The target is a peptidase A2 domain-containing protein from the TACK group.

Target sequence: MKCTLELADEYEYLKEDYVEPYPVVSIRLHRRELKGVIAVNALVDTGFDGALILSRSLGDYISRYVEPDGFEELDAAWIGIPCDVYVVNVQIDGRWFRVKSYLPRAGDLGTIVGRILLNKVYICLRGPERKLYFAKTPPSKSRR

Starting binder sequence: EEEPPKIYDADDNDDYDYDDDLDESRIKIYVTVNKIIDEDGNYDEEGEAALAYAEELREELSEDEGLLVVFNERRLAAQ

Co-folded model of the target and the binder:
Amino acid sequence: MKCTLELADEYEYLKEDYVEPYPVVSIRLHRRELKGVIAVNALVDTGFDGALILSRSLGDYISRYVEPDGFEELDAAWIGIPCDVYVVNVQIDGRWFRVKSYLPRAGDLGTIVGRILLNKVYICLRGPERKLYFAKTPPSKSRR
Amino acid sequence: EEEPPKIYDADDNDDYDYDDDLDESRIKIYVTVNKIIDEDGNYDEEGEAALAYAEELREELSEDEGLLVVFNERRLAAQ
Repeated sequence: MKCTLELADEYEYLKEDYVEPYPVVSIRLHRRELKGVIAVNALVDTGFDGALILSRSLGDYISRYVEPDGFEELDAAWIGIPCDVYVVNVQIDGRWFRVKSYLPRAGDLGTIVGRILLNKVYICLRGPERKLYFAKTPPSKSRR
Repeated sequence: EEEPPKIYDADDNDDYDYDDDLDESRIKIYVTVNKIIDEDGNYDEEGEAALAYAEELREELSEDEGLLVVFNERRLAAQ
């Protein structure tokens, strides 16, 4: 498979004490009220069926300038987690998507990217190397 | 001169309508927010100060300037 060779095409797993290394990707967030762009590393979580969860610090920053667009409970671990909803533009794999992001009203789950965004990209996990990358697909079969 | 980036609606948000111009070429001021969690799990006060500083810079931006804020979060709660 030929991947575009930009340095942003390859990411390293994040290493922290007391946990196995885990896959992160760099994403960018935008909304007009922010007068700019936020860059952050986000956990790749195929178990999350939404687009984006905001960490406490990231969500607190956004909420200073953007009023919540809604309120939803996020189902996790057999309980609902009350969240404010912020509609934001997210760049992943060089492409921008408008999505709902969830800020838990209490606690800090970190910044997490889920299947709504992950289903838009070709992502390859190379666990033994502790690396991942976005694949630029070769000529693909027509799917629709 | 570059084409403006396209924004795709990934979440079927047809009930939400906002006007949003994105031009990354205008980003000229960078603020890094480093969230460093010490061995006791306490949040770094420098990160909070950086956010306050970013707010001050944002109010001083010219119409043609944009702000890039980088969040370097090093520690996540166990899942």

Every structure and binding outcome here is predicted, not measured.

Round 1 changes binder Phe71 to Asp, Arg74 to Asn and Arg75 to His. Calculations indicate that these replacements strongly disfavor complex formation, and no reliable pose emerges. The arginines only graze the target, but Phe71 lies against its Ile38, Val40, Ser57, Leu58 and Tyr61. A carboxylate probably suits this largely nonpolar patch poorly. The starting sequence remains the working design.

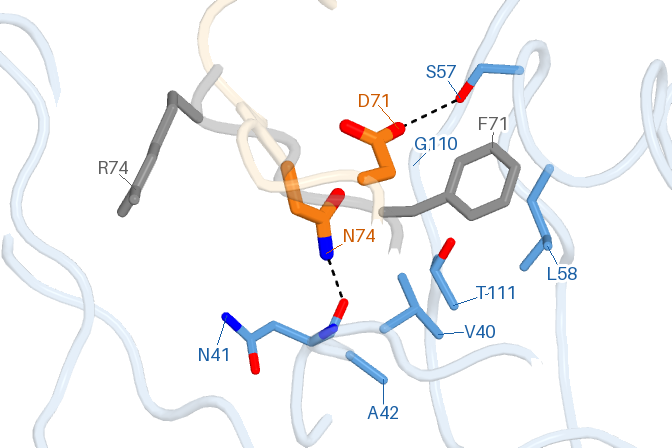
Phe71 to Asp and Arg74 to Asn near target Val40, Ser57 and Leu58, with old side chains gray, new ones orange and target residues blue. The close-ups each come from a single predicted structure, whose polar contacts are dashed; the text counts only contacts that most of the models share.

Round 2 tries Tyr16 to Phe, Asp20 to Trp, Val69 to Thr and Val70 to Ile. The predicted outcome is a greatly destabilized complex, with no dependable pose. The set removes side chains that hydrogen-bond to target Arg31 and Asp69 (from Tyr16) and His30 and Asn89 (from Asp20). It also alters the strand that pairs with target Val37 and Ala39, so blame cannot be assigned.

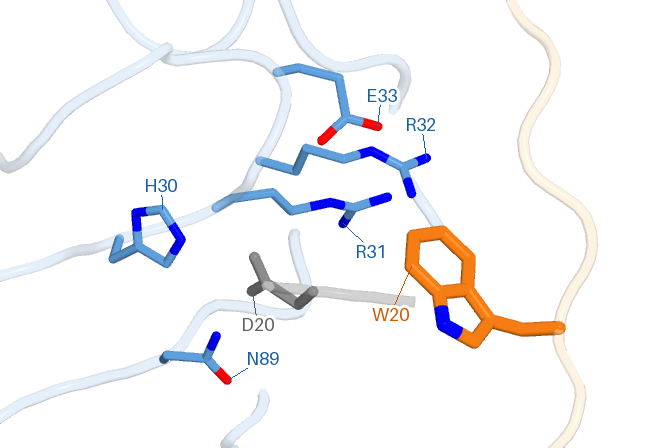
Asp20 to Trp, laid onto the earlier pose, near target His30, Arg32 and Asn89.

In round 3, incorporating Tyr18 to Asp, Asp21 to Gly and Gly66 to Leu is predicted to boost affinity. Leu66 reaches target Val37, a nonpolar contact that glycine cannot supply and a plausible source of the gain. The pose also shifts, bringing binder Ile36 and Ile37 against target Ser57 and Arg56 while breaking the salt bridge from Asp9 to target Arg98. This variant becomes the working design.

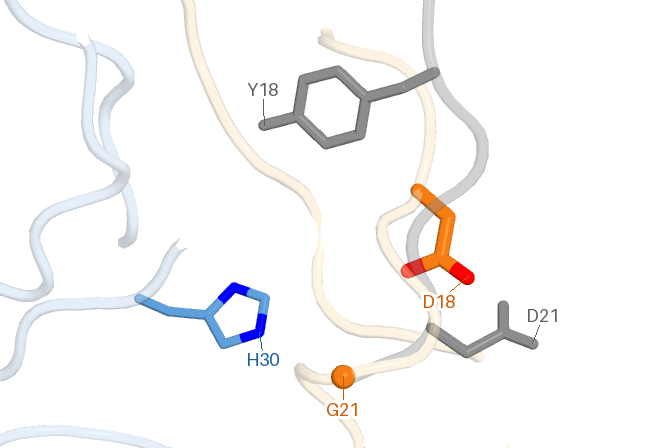
Tyr18 to Asp and Asp21 to Gly near target His30, with the old binder laid onto the new pose.

With Ile7 to Val, Asp9 to Tyr, Leu61 to Asn and Phe71 to Leu in round 4, the modelled grip loosens. In a shifted pose, Leu71 keeps the backbone hydrogen bond to target Ala39 but misses Ile38 and Tyr61. Val7 only brushes target Trp96, where isoleucine also reached Asn89, Phe97 and Arg98. Both smaller side chains seem to underfill their sites, and the set is dropped.

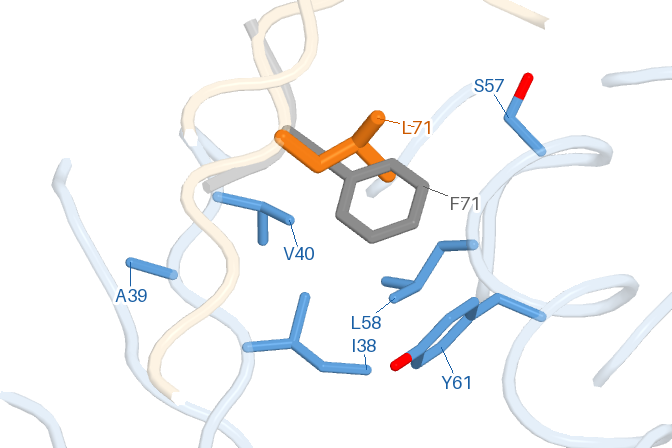
Phe71 to Leu among target Ile38, Val40, Leu58 and Tyr61.

Round 5 concerns Pro5 to Asp, Tyr16 to Thr and Glu55 to Leu: predicted binding worsens sharply, leaving no trustworthy pose. In the working design, which stands, Tyr16 hydrogen-bonds to target Arg98 and Glu55 to target Tyr65. Threonine may be too short for the first bond, and a leucine side chain cannot make the second.

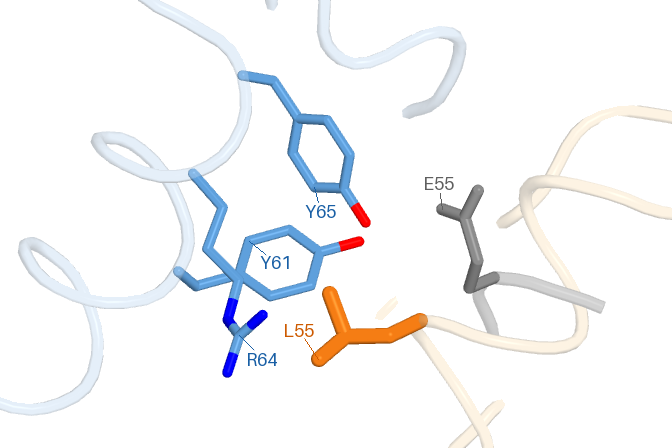
Glu55 to Leu beside target Tyr61, Arg64 and Tyr65.

Round 6 brings Asp15 to Val, Lys35 to Ile, Tyr53 to Arg and Arg75 to Tyr. Calculations indicate that they strongly favor complex formation. Tyr75 rests on target Asp108 and hydrogen-bonds to it, replacing contacts with target Glu16, Tyr22 and Leu109. The other three scarcely meet the target, although binder Asp20, Tyr43 and Ala54 gain packing on target Arg32, Ser57 and Tyr61, respectively. No single replacement can be credited, and all four enter the working design.

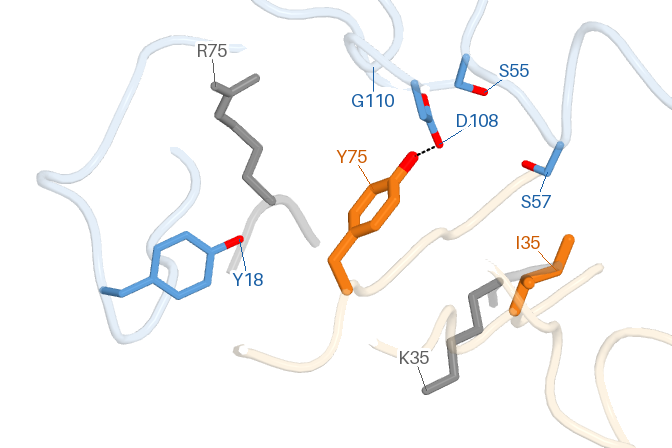
Arg75 to Tyr and Lys35 to Ile near target Ser57 and Asp108, with the old binder laid onto the new pose.

Round 7 tests Leu67 to Asp, Phe71 to Tyr and Glu73 to Thr. The computed outcome is severe destabilization, without a credible pose, and the set is discarded. All three lie on the pairing strand. Aspartate is a poor strand former, tyrosine adds a hydroxyl at the nonpolar patch, and threonine may fall short of target Ser55 and Ser57, which Glu73 hydrogen-bonds. Any could contribute.

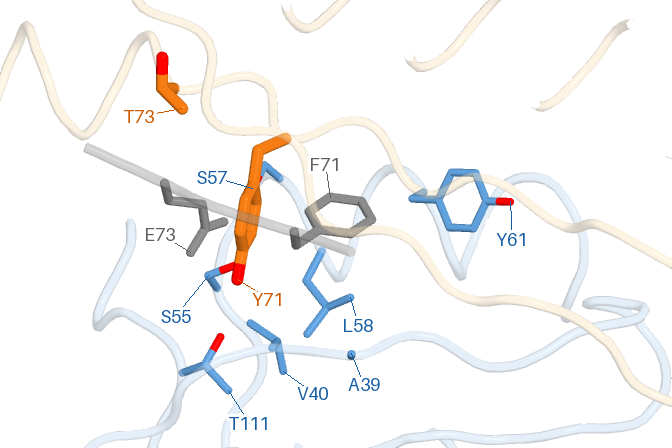
Phe71 to Tyr and Glu73 to Thr, laid onto the earlier pose, near target Ser55, Ser57, Leu58 and Tyr61.

In round 8, incorporating Gly21 to Asp, Ile37 to Val, Arg53 to Tyr and Tyr75 to Arg is expected to leave affinity about the same. Arg75 forms a salt bridge with target Asp108, and binder Asp17 gains one with target Arg98, while Leu66 and Leu68 lose packing. Since this undoes half of round 6, Tyr75 and Arg53 appear dispensable, at least in this combination. The working design stays.

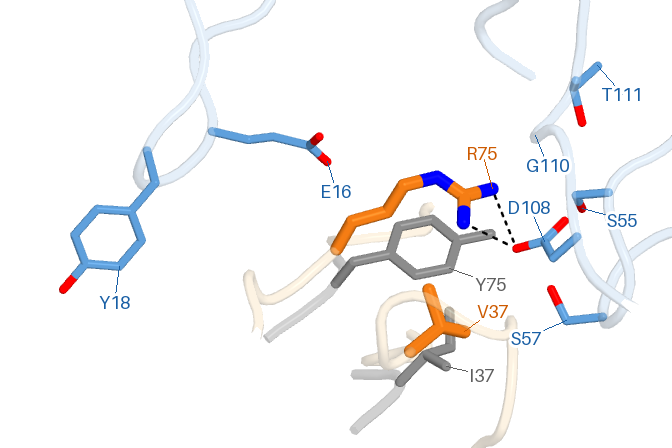
Tyr75 to Arg and Ile37 to Val near target Glu16, Ser57 and Asp108.

With Asp9 to Gln, Leu51 to Phe, Tyr75 to Leu and Ala77 to Gln in round 9, the predicted grip neither tightens nor loosens appreciably. Phe51 spreads over target Ser57, Asp60, Tyr61 and Arg64. However, Leu75 loses target Asp108, and as the pose shifts, binder Ile7 and Tyr8 give up some contacts around target Trp96 and Phe97. Gains and losses may cancel, and nothing is carried forward.

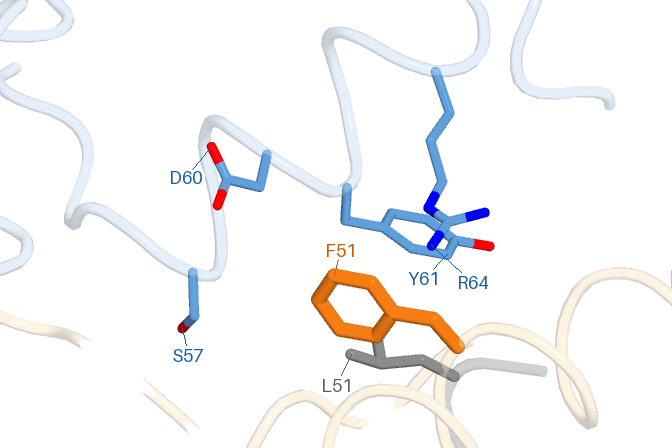
Leu51 to Phe against target Ser57, Asp60, Tyr61 and Arg64.

Round 10 examines Lys6 to Arg, Asp20 to Glu and Leu61 to Phe: computed binding worsens. Positions 6 and 61 stay peripheral, but Glu20 loses aspartate's packing on target Arg32 and hydrogen bond to Asn89. The charge is unchanged, suggesting that side-chain length matters here. The set is rejected.

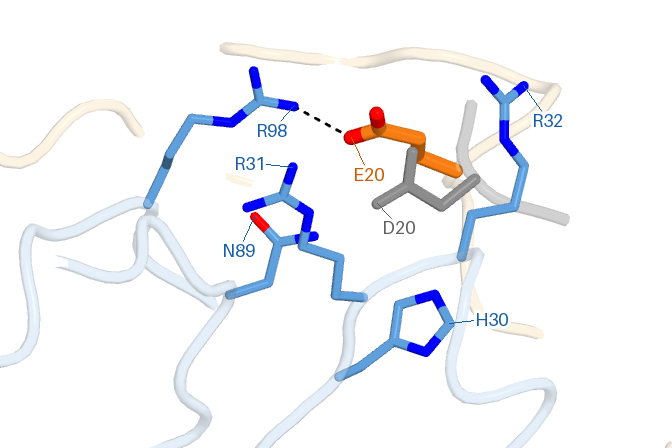
Asp20 to Glu near target Arg32, Asn89 and Arg98.

Round 11 combines Asp18 to Asn, Leu51 to Ser, Leu67 to Val and Tyr75 to Glu. Calculations indicate that they heavily disfavor the complex. Val67 keeps its backbone pairing with target Val37 but not Lys35, and Glu75 leaves target Asp108, perhaps through charge repulsion. Ser51 hydrogen-bonds to target Arg64, but that arginine's salt bridge with binder Glu55 disappears. None is adopted.

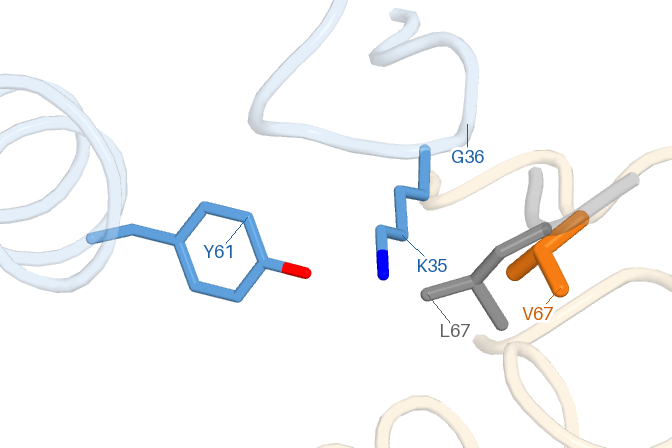
Leu67 to Val beside target Lys35, Gly36 and Tyr61.

Round 12 introduces Ile7 to Thr, Asp19 to His and Glu73 to Leu. The predicted outcome is a less stable complex. Thr7 no longer reaches target Asn89, and Leu73 cannot hydrogen-bond to target Ser55 and Ser57. New contacts from His19 to target His30 and Trp96 apparently do not compensate, so the working design is unchanged.

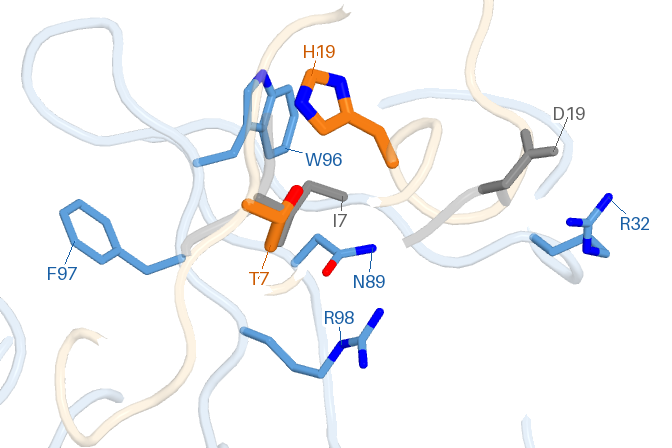
Ile7 to Thr and Asp19 to His near target Asn89, Trp96, Phe97 and Arg98.

In round 13, incorporating Glu39 to Pro, Glu48 to Leu and Ser62 to Thr is predicted to raise affinity. None of these positions steadily touches the target, before or after, so direct contacts do not explain the result. The effect may pass through the binder's fold, as Ile27 and Leu66 gain packing on target Val37 and Lys35. This becomes the working design.

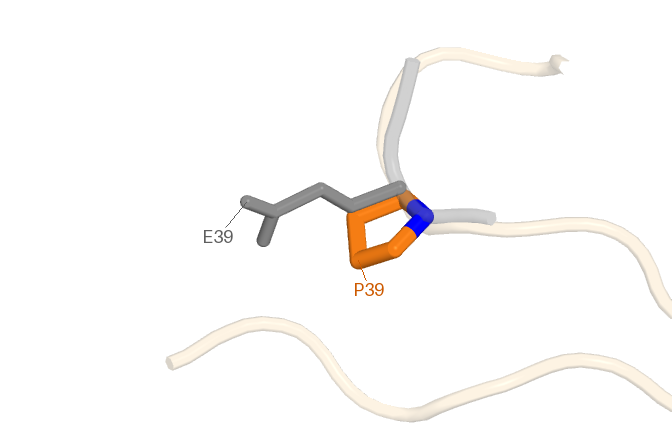
Glu39 to Pro, with no target residue close enough to draw.

With Lys6 to Pro, Asp12 to Gly and Tyr30 to Gln in round 14, the modelled grip is essentially unchanged. Only a glancing contact between Lys6 and target Trp96 is lost, consistent with these positions lying outside the main interface. The replacements are not kept.

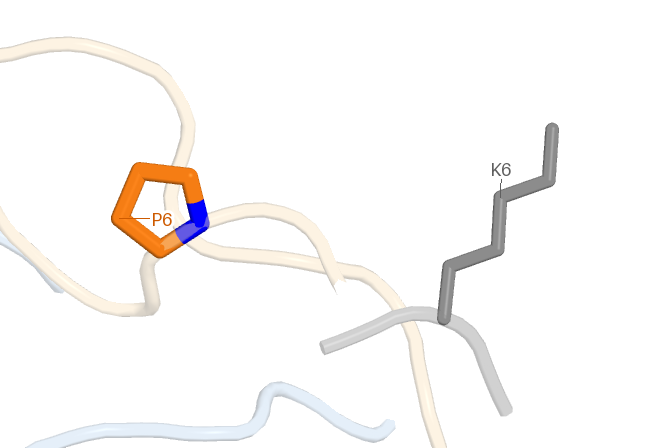
Lys6 to Pro, with the old binder laid onto the new pose and no target residue close enough to draw.

Round 15 takes up Ile7 to Val, Asp17 to Glu, Ala54 to Gly and Glu73 to Leu: predicted binding worsens drastically, and no convincing pose forms. Again the set shortens the side chain on target Trp96 and Phe97 and removes the carboxylate that binds target Ser55 and Ser57. Glycine may also weaken the binder's helix. The working design stands.

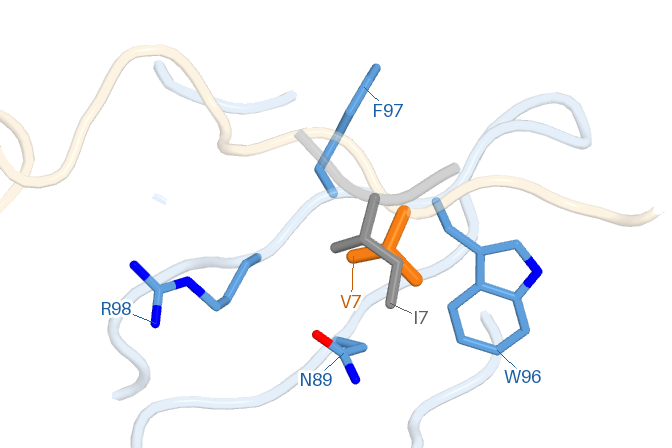
Ile7 to Val beside target Asn89, Trp96, Phe97 and Arg98.

Round 16 makes the replacements Tyr8 to Phe, Leu22 to Lys, Arg58 to Lys and Leu67 to Arg. Calculations indicate that they strongly disfavor complex formation. Lys58 and Arg67 preserve their predecessors' hydrogen bonds, but the pose shifts. Phe8 loses the backbone pairing with target Trp96 and Arg98, and Lys22 leaves the rings of target His30 and Trp96. Release of this binder loop is a likely cause, and the set is dropped.

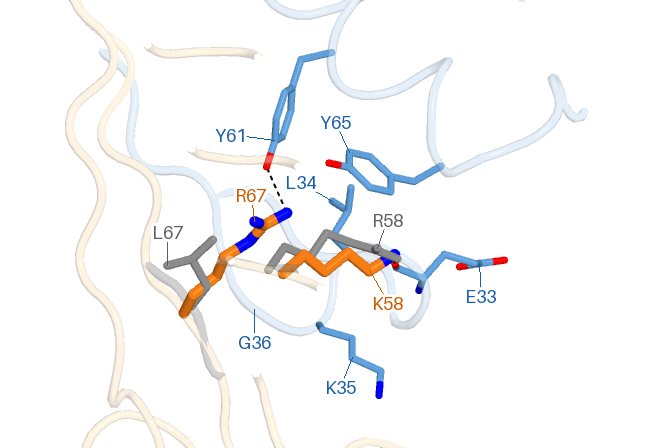
Leu67 to Arg and Arg58 to Lys near target Glu33, Lys35, Tyr61 and Tyr65.

The best design is therefore that of round 13, which also carries the replacements of rounds 3 and 6. It has a confidently modelled interface and is predicted to bind far better than the start.

Final binder sequence: EEEPPKIYDADDNDVYDDDDGLDESRIKIYVTVNIIIDPDGNYDEEGLAALARAEELREELTEDELLLVVFNERYLAAQ

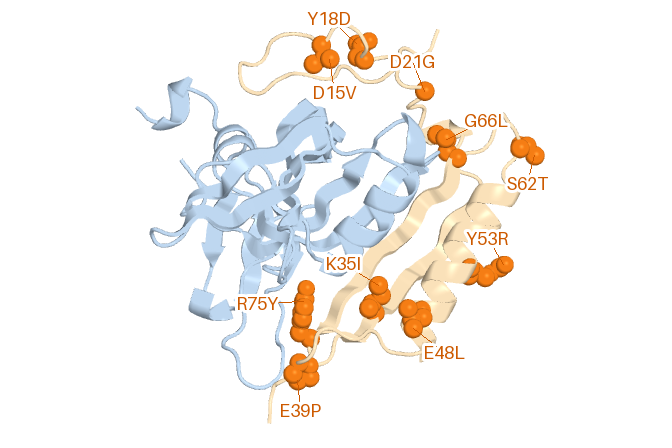
The final complex, with the target pale blue, the binder pale orange and side chains that differ from the start as orange spheres.

The predictions favor a binder strand whose Leu67, Val69 and Phe71 pair with the backbone of target Lys35, Val37 and Ala39. This strand presents a phenylalanine ring to target Ile38, Val40, Leu58 and Tyr61, leucines at 66 and 68 to the target's paired strand, and the Glu73 carboxylate to target Ser55 and Ser57. At a second site, around target Trp96 to Arg98, they favor nonpolar packing from Ile7 and Leu22, backbone pairing from Tyr8 and the short acid Asp20. Binder Glu55 complements target Arg64, while position 75 tolerates tyrosine, arginine or leucine.

Since replacements always came in groups, the cautions are inferences. The predictions argue against smaller or more polar side chains at binder positions 7 and 71, a charge at 22, replacing Leu67, losing the carboxylate at 73, enlarging Asp20, and placing an acid near target Asp108.